Interviewer: The target is a WYL domain-containing protein from Actinomycetes: MNTWPCQAEVILDRPAHEVIPYVRDGLVEALDSSRSRLQLGAWSWAGLAATLARWDADIEVVSPAELRAAFADLADRAKRAAGSGPAVRPLGE

The starting antibody Fv, numbered sequentially along its heavy (HC) and light (LC) chains, is: VH: QVQLQQSGPEVVKPGASVKMSCKASGYTFTKYLMHWVRQKPGQGLDWIGYIYIQYGYTDYDEKFKGKATLTSDTSTSTAYMELSSLRSEDTAVYYCARGATASYVTRYFDYWGQGTLVTVSS VL: DIVMTQSPDSLAVSLGERVTMNCKSSQSLFDFLTGKNYLAWYQQKPGQSPKLLIYWASTRASGVPDRFSGSGSGTDFTLTISSVQAEDVAVYYCQQYDDGVTFGGGTKLEIK

Predicted complex (target, then binder):
Amino acid sequence: MNTWPCQAEVILDRPAHEVIPYVRDGLVEALDSSRSRLQLGAWSWAGLAATLARWDADIEVVSPAELRAAFADLADRAKRAAGSGPAVRPLGE
Amino acid sequence: QVQLQQSGPEVVKPGASVKMSCKASGYTFTKYLMHWVRQKPGQGLDWIGYIYIQYGYTDYDEKFKGKATLTSDTSTSTAYMELSSLRSEDTAVYYCARGATASYVTRYFDYWGQGTLVTVSS
Amino acid sequence: DIVMTQSPDSLAVSLGERVTMNCKSSQSLFDFLTGKNYLAWYQQKPGQSPKLLIYWASTRASGVPDRFSGSGSGTDFTLTISSVQAEDVAVYYCQQYDDGVTFGGGTKLEIK
Repeated sequence: MNTWPCQAEVILDRPAHEVIPYVRDGLVEALDSSRSRLQLGAWSWAGLAATLARWDADIEVVSPAELRAAFADLADRAKRAAGSGPAVRPLGE
Repeated sequence: QVQLQQSGPEVVKPGASVKMSCKASGYTFTKYLMHWVRQKPGQGLDWIGYIYIQYGYTDYDEKFKGKATLTSDTSTSTAYMELSSLRSEDTAVYYCARGATASYVTRYFDYWGQGTLVTVSS
Repeated sequence: DIVMTQSPDSLAVSLGERVTMNCKSSQSLFDFLTGKNYLAWYQQKPGQSPKLLIYWASTRASGVPDRFSGSGSGTDFTLTISSVQAEDVAVYYCQQYDDGVTFGGGTKLEIK
């Protein structure tokens, strides 16, 4: 039914009642009073990382490793944006 | 087989409140969102809000905040909507509708109740 | 608020004809992060509750006959019935679920 090529499970440092209104398509469960467990999918790992990064909160990737790699790539891009001069972007992501 | 059985029609006077029910069967009640939708006579559909049964979390369309209150009773697999301070323009059929997919926060509805007609007349 | 506009308001066709009806949203329903259009179609037969036909713009719900198909992306969407049957007499509603939930005004289908 809801089959994406890239599916992941994460823990987000936000209460579920703050998360549910902004999720359009995904599993959201309360882990405790301050944290939520999410299962979400996207067309790409970079897309999924970007979706999750819009939350102003710490994120733990439960699975899979491809999402952790996508967050590592995102971190590199964010670091260059924050401290970059006229730097040339690296090839590939 | 998923079924949503709603309570019978209500005729009330302006200013009254009404509480209607939606009894679910054929699936794990607590794992789904239950949505509510209004249809005024001869008109289209208006989303009212949802309740995430397992956690009791609710959210409402802005125009129904303070008007509708969504609750549930997991022991009877029944969702409820209370409408307060009724006026003649609140005359409508009110549907419960199940959000698709267990534990999923999504806002399209795969099964609908038969509707509860609420008539507000002086 | 996303406004959903359906056209035409009504149409009458002969049995077996191909029918198209349109739904337009006031802003894009496409999410490039998920690759999905957050649009659904419902059928409401006279005296009945709505029934889900299509979700994600083009995915048929379980048990929906193959003659129903959805297409489009972004702001413009179409529901097509390839060969209209007598039981298809209904009002058809589109619904966005990208930001809140809003429905179109409906398209009434009648048989000549």

Designer: Every structure and binding change here is a computed prediction, with no measurement to confirm it.

Interviewer: The first candidate is HC Y104Q + LC Y97W. HC Y104 lies against target N2, D25, G26 and L27, while LC Y97 grazes target R24. Would the antibody bind better or worse?

Designer: Worse, by prediction, so the start remains the incumbent, our best design so far. No reliable binding pose emerges, and neither replacement can be blamed separately.

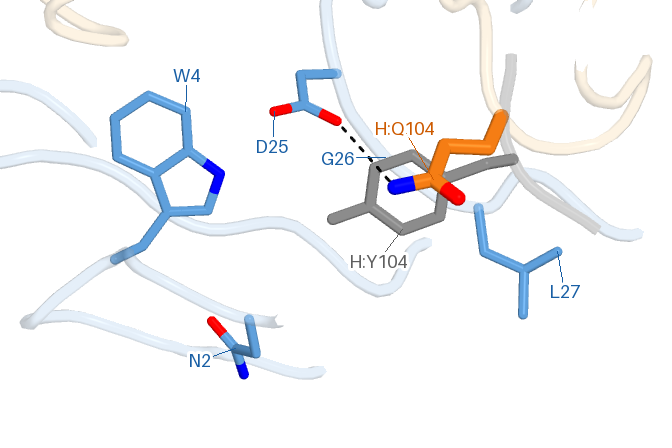
HC Y104Q, old side chain gray and new orange, with target N2, W4, D25, G26 and L27 in blue. In every panel, a dashed line is a polar contact in that particular model; the discussion ignores those that don't recur across predictions.

Interviewer: In HC I53P + HC S103V, the isoleucine has no consistent target contact and the serine touches target L27. Does binding survive intact?

Designer: No, it is predicted to weaken, and the pose is uncertain. Proline might distort CDR-H2, but valine could also be responsible.

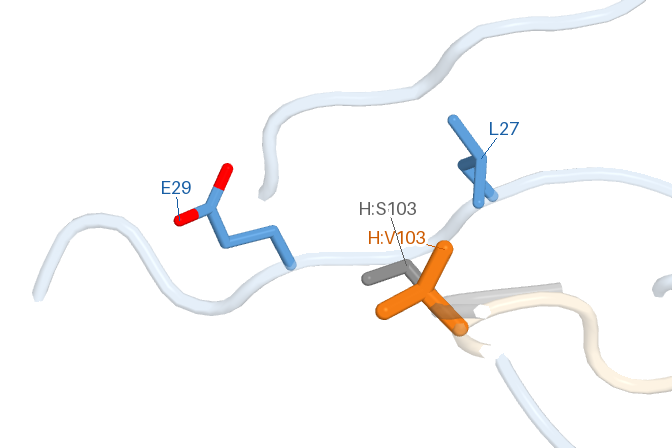
HC S103V beside target L27 and E29.

Interviewer: Take HC Y57F + HC Y104N. The first tyrosine meets target A16, H17 and I20, the second target N2 and D25 through L27. Can you tell me whether this improves or worsens binding?

Designer: It improves predicted binding greatly, and this becomes the incumbent. HC F57 keeps those neighbours and adds target A30. HC N104 hydrogen-bonds to target D25 and the G26 backbone. HC T106 gains contact with target D25 and a bond to the R24 backbone, though LC W56 loses its bond to D25. A smaller polar residue may let CDR-H3 settle closer, but either replacement could supply the gain.

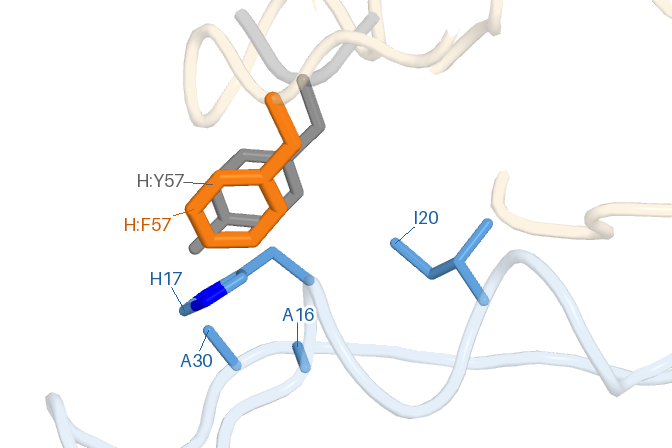
HC Y57F with target A16, H17, I20 and A30.

Interviewer: HC Y52 rests on target I20 and hydrogen-bonds to the V28 backbone. Would binding be better or worse after HC Y52F?

Designer: Much worse, the prediction says, with no dependable pose. Phenylalanine lacks only the hydroxyl, which suggests that the bond to the target strand matters.

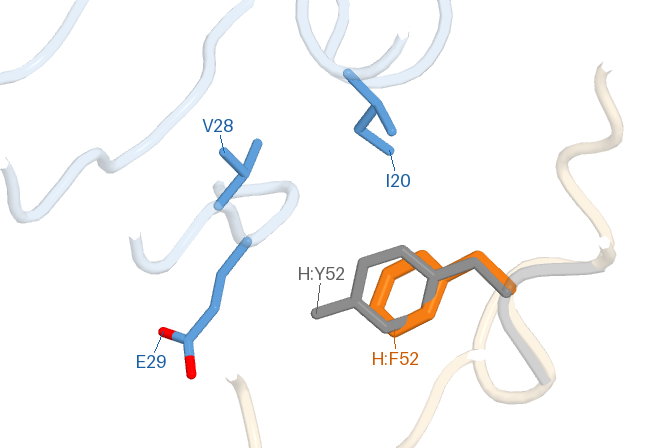
HC Y52F overlaid on the incumbent's pose, with target I20, V28 and E29.

Interviewer: HC D59 skims target P21, and LC Y38 leans on target R24. Does binding hold up under HC D59N + LC Y38R?

Designer: No, it is expected to fall sharply, and the new contacts are unclear. Both replacements make the binder more positive, and arginine may repel target R24, though its effect is not isolated.

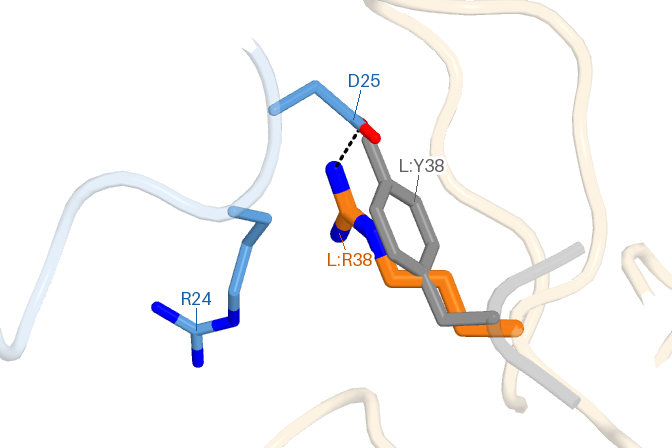
LC Y38R near target R24 and D25.

Interviewer: HC N104 bonds to target D25 and the G26 backbone. Does HC N104L improve or worsen binding?

Designer: It worsens modelled binding greatly, leaving no trustworthy pose. Leucine is similar in size, but its side chain cannot hydrogen-bond, so polarity probably matters against this target loop.

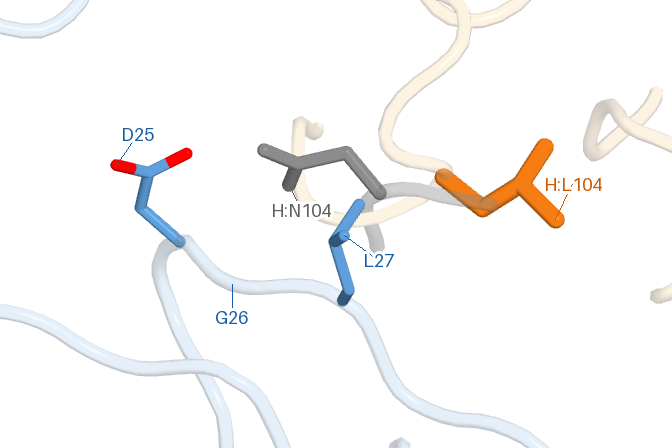
HC N104L overlaid on the incumbent's pose, with target D25, G26 and L27.

Interviewer: HC Y50 sits against target I20. Would HC Y50L bind better or worse?

Designer: Far worse, as computed, and its placement is unresolved. Leucine is hydrophobic too, but may lack the ring's reach and broad face for covering that isoleucine.

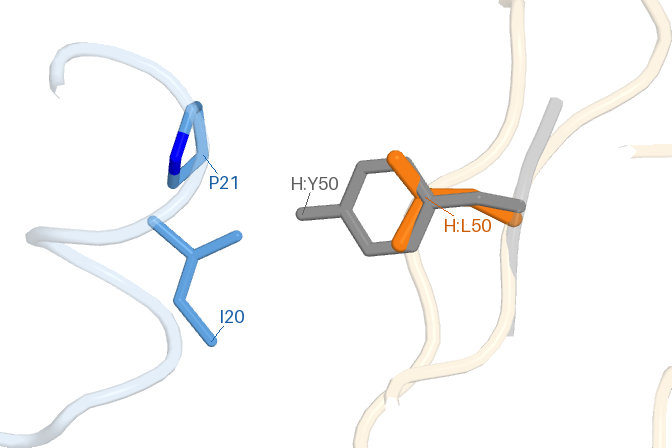
HC Y50L beside target I20 and P21.

Interviewer: HC Y55 covers target E29 and A30 and bonds to the A30 backbone. Does binding survive HC Y55H intact?

Designer: No, predicted binding weakens severely, without a convincing pose. Histidine can hydrogen-bond, but is perhaps too short to reach the same backbone group.

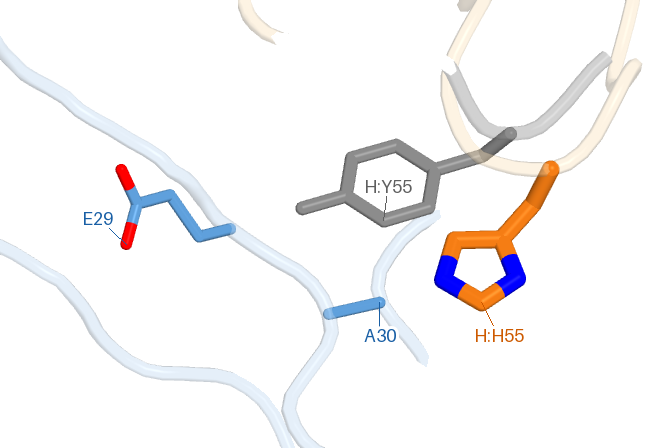
HC Y55H with target E29 and A30.

Interviewer: LC L33 touches target G47 and shares a backbone hydrogen bond with target W43. Can you tell me whether LC L33R helps or harms binding?

Designer: It harms it badly in the prediction, and no clear pose results. Arginine could in principle keep the backbone bond, so I suspect its long, charged side chain fits poorly against the target helix.

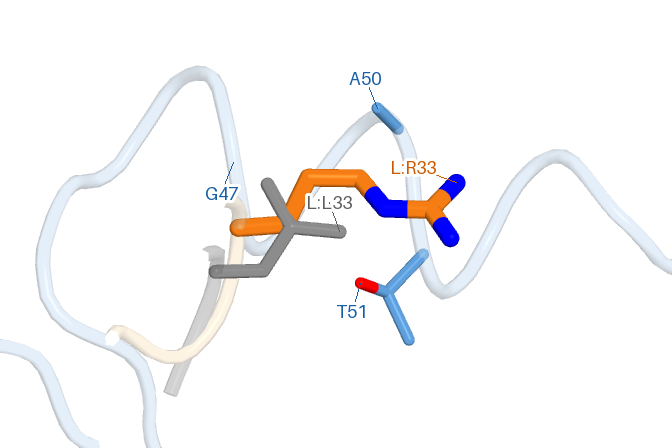
LC L33R near target G47, A50 and T51.

Interviewer: LC G35 only brushes target W43. Would the antibody bind better or worse after LC G35R?

Designer: Better, by prediction, so the incumbent takes it on. LC R35 lies against target W43, and LC L33 gains contact with target A42. Arginine's flat, charged tip often suits aromatic rings, and it probably supplies surface that glycine cannot.

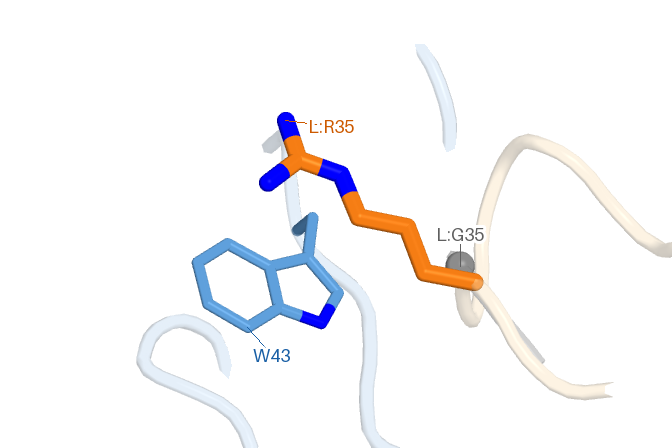
LC G35R beside target W43.

Interviewer: LC Y38H changes the tyrosine resting on target R24. Does binding come through intact?

Designer: No, computed binding drops steeply, with no settled pose. The earlier candidate carrying arginine here also loses, consistent with target R24 preferring a large, neutral aromatic neighbour.

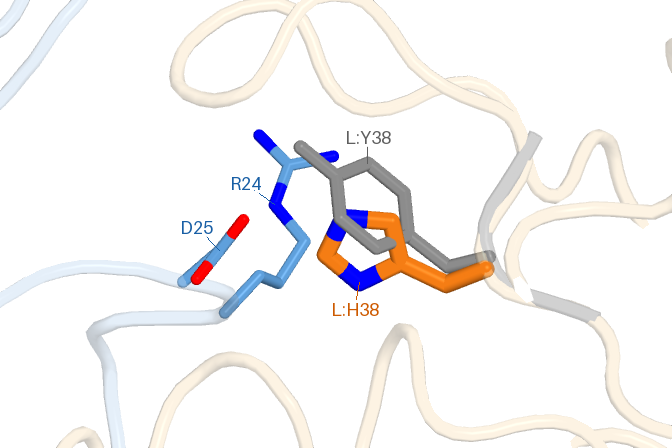
LC Y38H overlaid on the incumbent's pose, with target R24 and D25.

Interviewer: LC D31 contacts target R24 and forms a salt bridge with it. Does LC D31N improve or worsen binding?

Designer: It is predicted to worsen it greatly. The pose is uncertain, but asparagine keeps roughly the shape while dropping the charge, which points to the salt bridge as important.

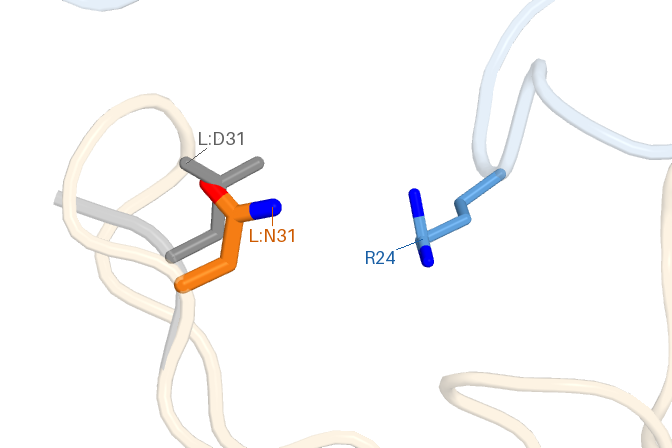
LC D31N with target R24.

Interviewer: HC Y52N replaces the tyrosine spanning target I20 and the V28 backbone. Better binding or worse?

Designer: Far worse is the expectation, with no reliable placement. Since phenylalanine also loses, this position seems to need both the ring's reach and a polar tip.

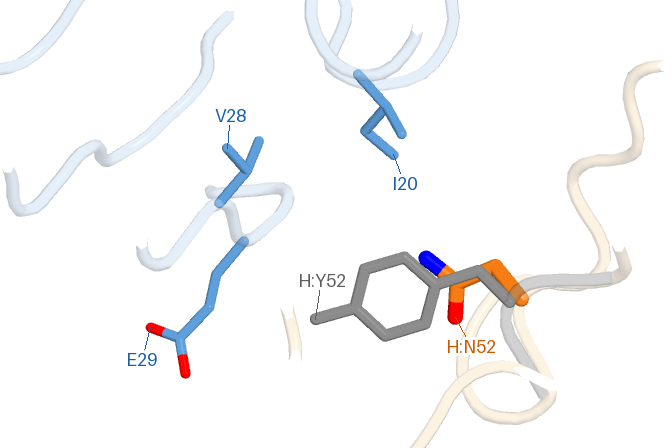
HC Y52N overlaid on the incumbent's pose, with target I20, V28 and E29.

Interviewer: LC K36 lies along target W4. Does binding survive LC K36R intact?

Designer: Yes, and it is predicted to improve, making this the incumbent. LC R36 keeps target W4 and adds a salt bridge to target D25, which LC Y38 now touches too. The charge is unchanged, so arginine's longer reach and broader tip probably explain the gain.

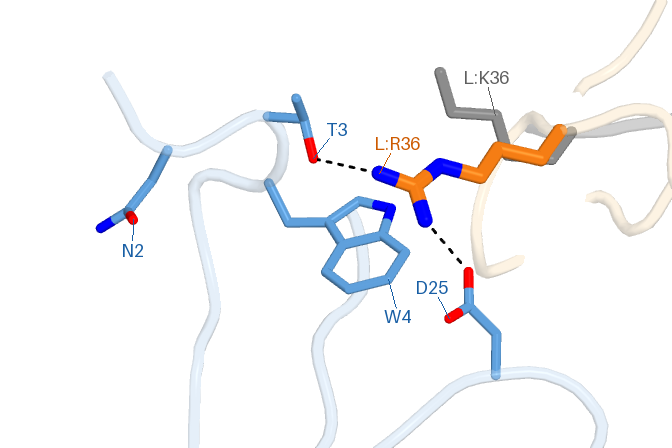
LC K36R among target N2, T3, W4 and D25.

Interviewer: HC Y50R swaps out a ring that covers target I20. Can you tell me whether it improves or worsens binding?

Designer: It worsens modelled binding severely. HC R50 only grazes target I20 and P21. CDR-H3 picks up other bonds to the target backbone, but HC Y52 and HC S103 lose theirs to target V28, and HC N104 loses its bond to target D25. Taken with the leucine result, this suggests the ring helps seat the surrounding interface.

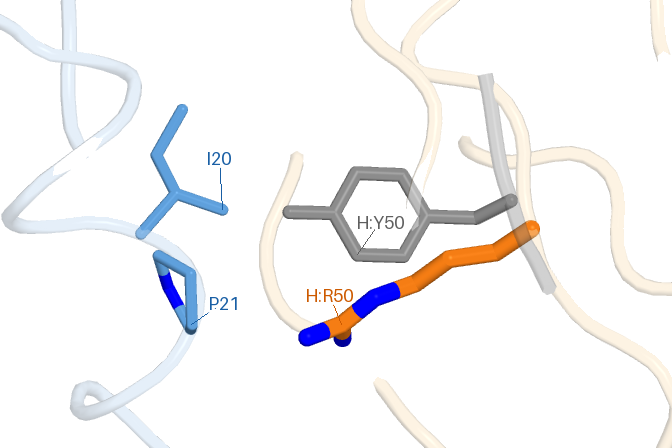
HC Y50R near target I20 and P21.

Interviewer: Consider HC Y52M + HC S103V. The tyrosine touches target I20, and both residues bond to the target V28 backbone, serine through its own backbone. Would binding be better or worse?

Designer: Much worse, as predicted. HC M52 touches target A16 and I20, and HC V103 touches target L27, but both bonds disappear. HC Y55 also loses its contact with target E29 and its bond to A30, while HC F57 leaves target A16. Hydrophobic contact apparently cannot make up for the bonds along this strand, though the replacements' separate effects are unknown.

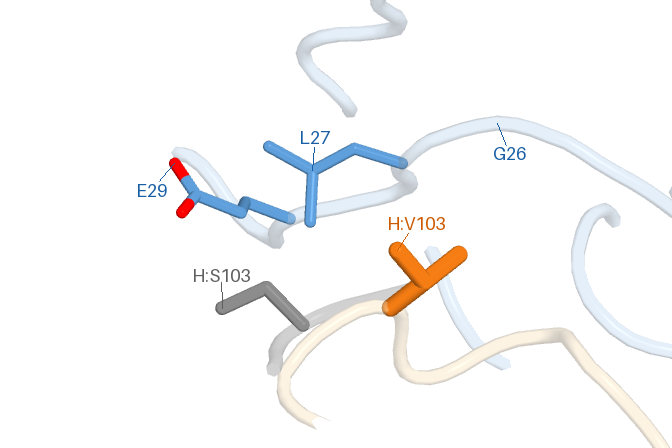
HC S103V with target G26, L27 and E29.

Interviewer: Which design comes out best overall?

Designer: The incumbent carrying HC Y57F + HC Y104N + LC G35R + LC K36R. It has a confidently modelled interface and is predicted to bind far better than the start: VH: QVQLQQSGPEVVKPGASVKMSCKASGYTFTKYLMHWVRQKPGQGLDWIGYIYIQYGFTDYDEKFKGKATLTSDTSTSTAYMELSSLRSEDTAVYYCARGATASNVTRYFDYWGQGTLVTVSS VL: DIVMTQSPDSLAVSLGERVTMNCKSSQSLFDFLTRRNYLAWYQQKPGQSPKLLIYWASTRASGVPDRFSGSGSGTDFTLTISSVQAEDVAVYYCQQYDDGVTFGGGTKLEIK

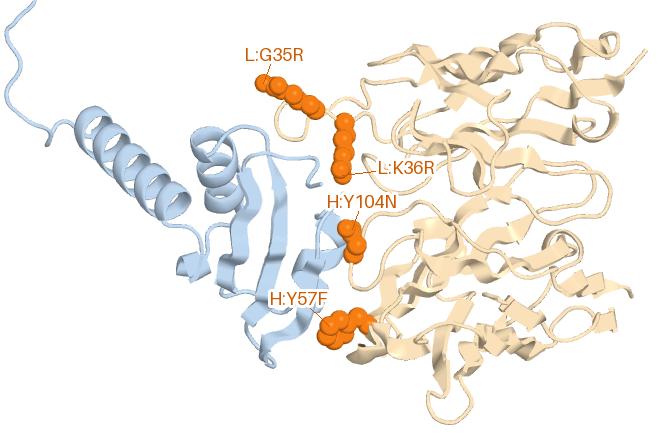
The whole final complex, target pale blue and binder pale orange, with side chains that differ from the start as orange spheres.

Interviewer: What does this target want from a binder?

Designer: The predictions favor aromatic rings at HC 50 and HC 52 over target I20, with tyrosines at HC 52 and HC 55 reaching the backbone of target V28 and A30. They favor phenylalanine at HC 57 together with a small polar asparagine at HC 104, facing target D25 and G26. HC S103, V105, T106 and R107 also bond to the target backbone, though no candidate changes any of them alone.

On the light chain, they favor a negative charge at LC 31 and tyrosine at LC 38 around target R24, and hydrophobic leucine at LC 33 against the target helix. Arginine suits LC 35 beside target W43 and LC 36 beside target W4 and D25.

They argue against shrinking the tyrosines at HC 50, HC 52, HC 55 and LC 38, removing the hydrogen-bonding groups at HC 52 or HC 104, neutralizing LC D31, or putting arginine into the hydrophobic contacts at HC 50 and LC 33.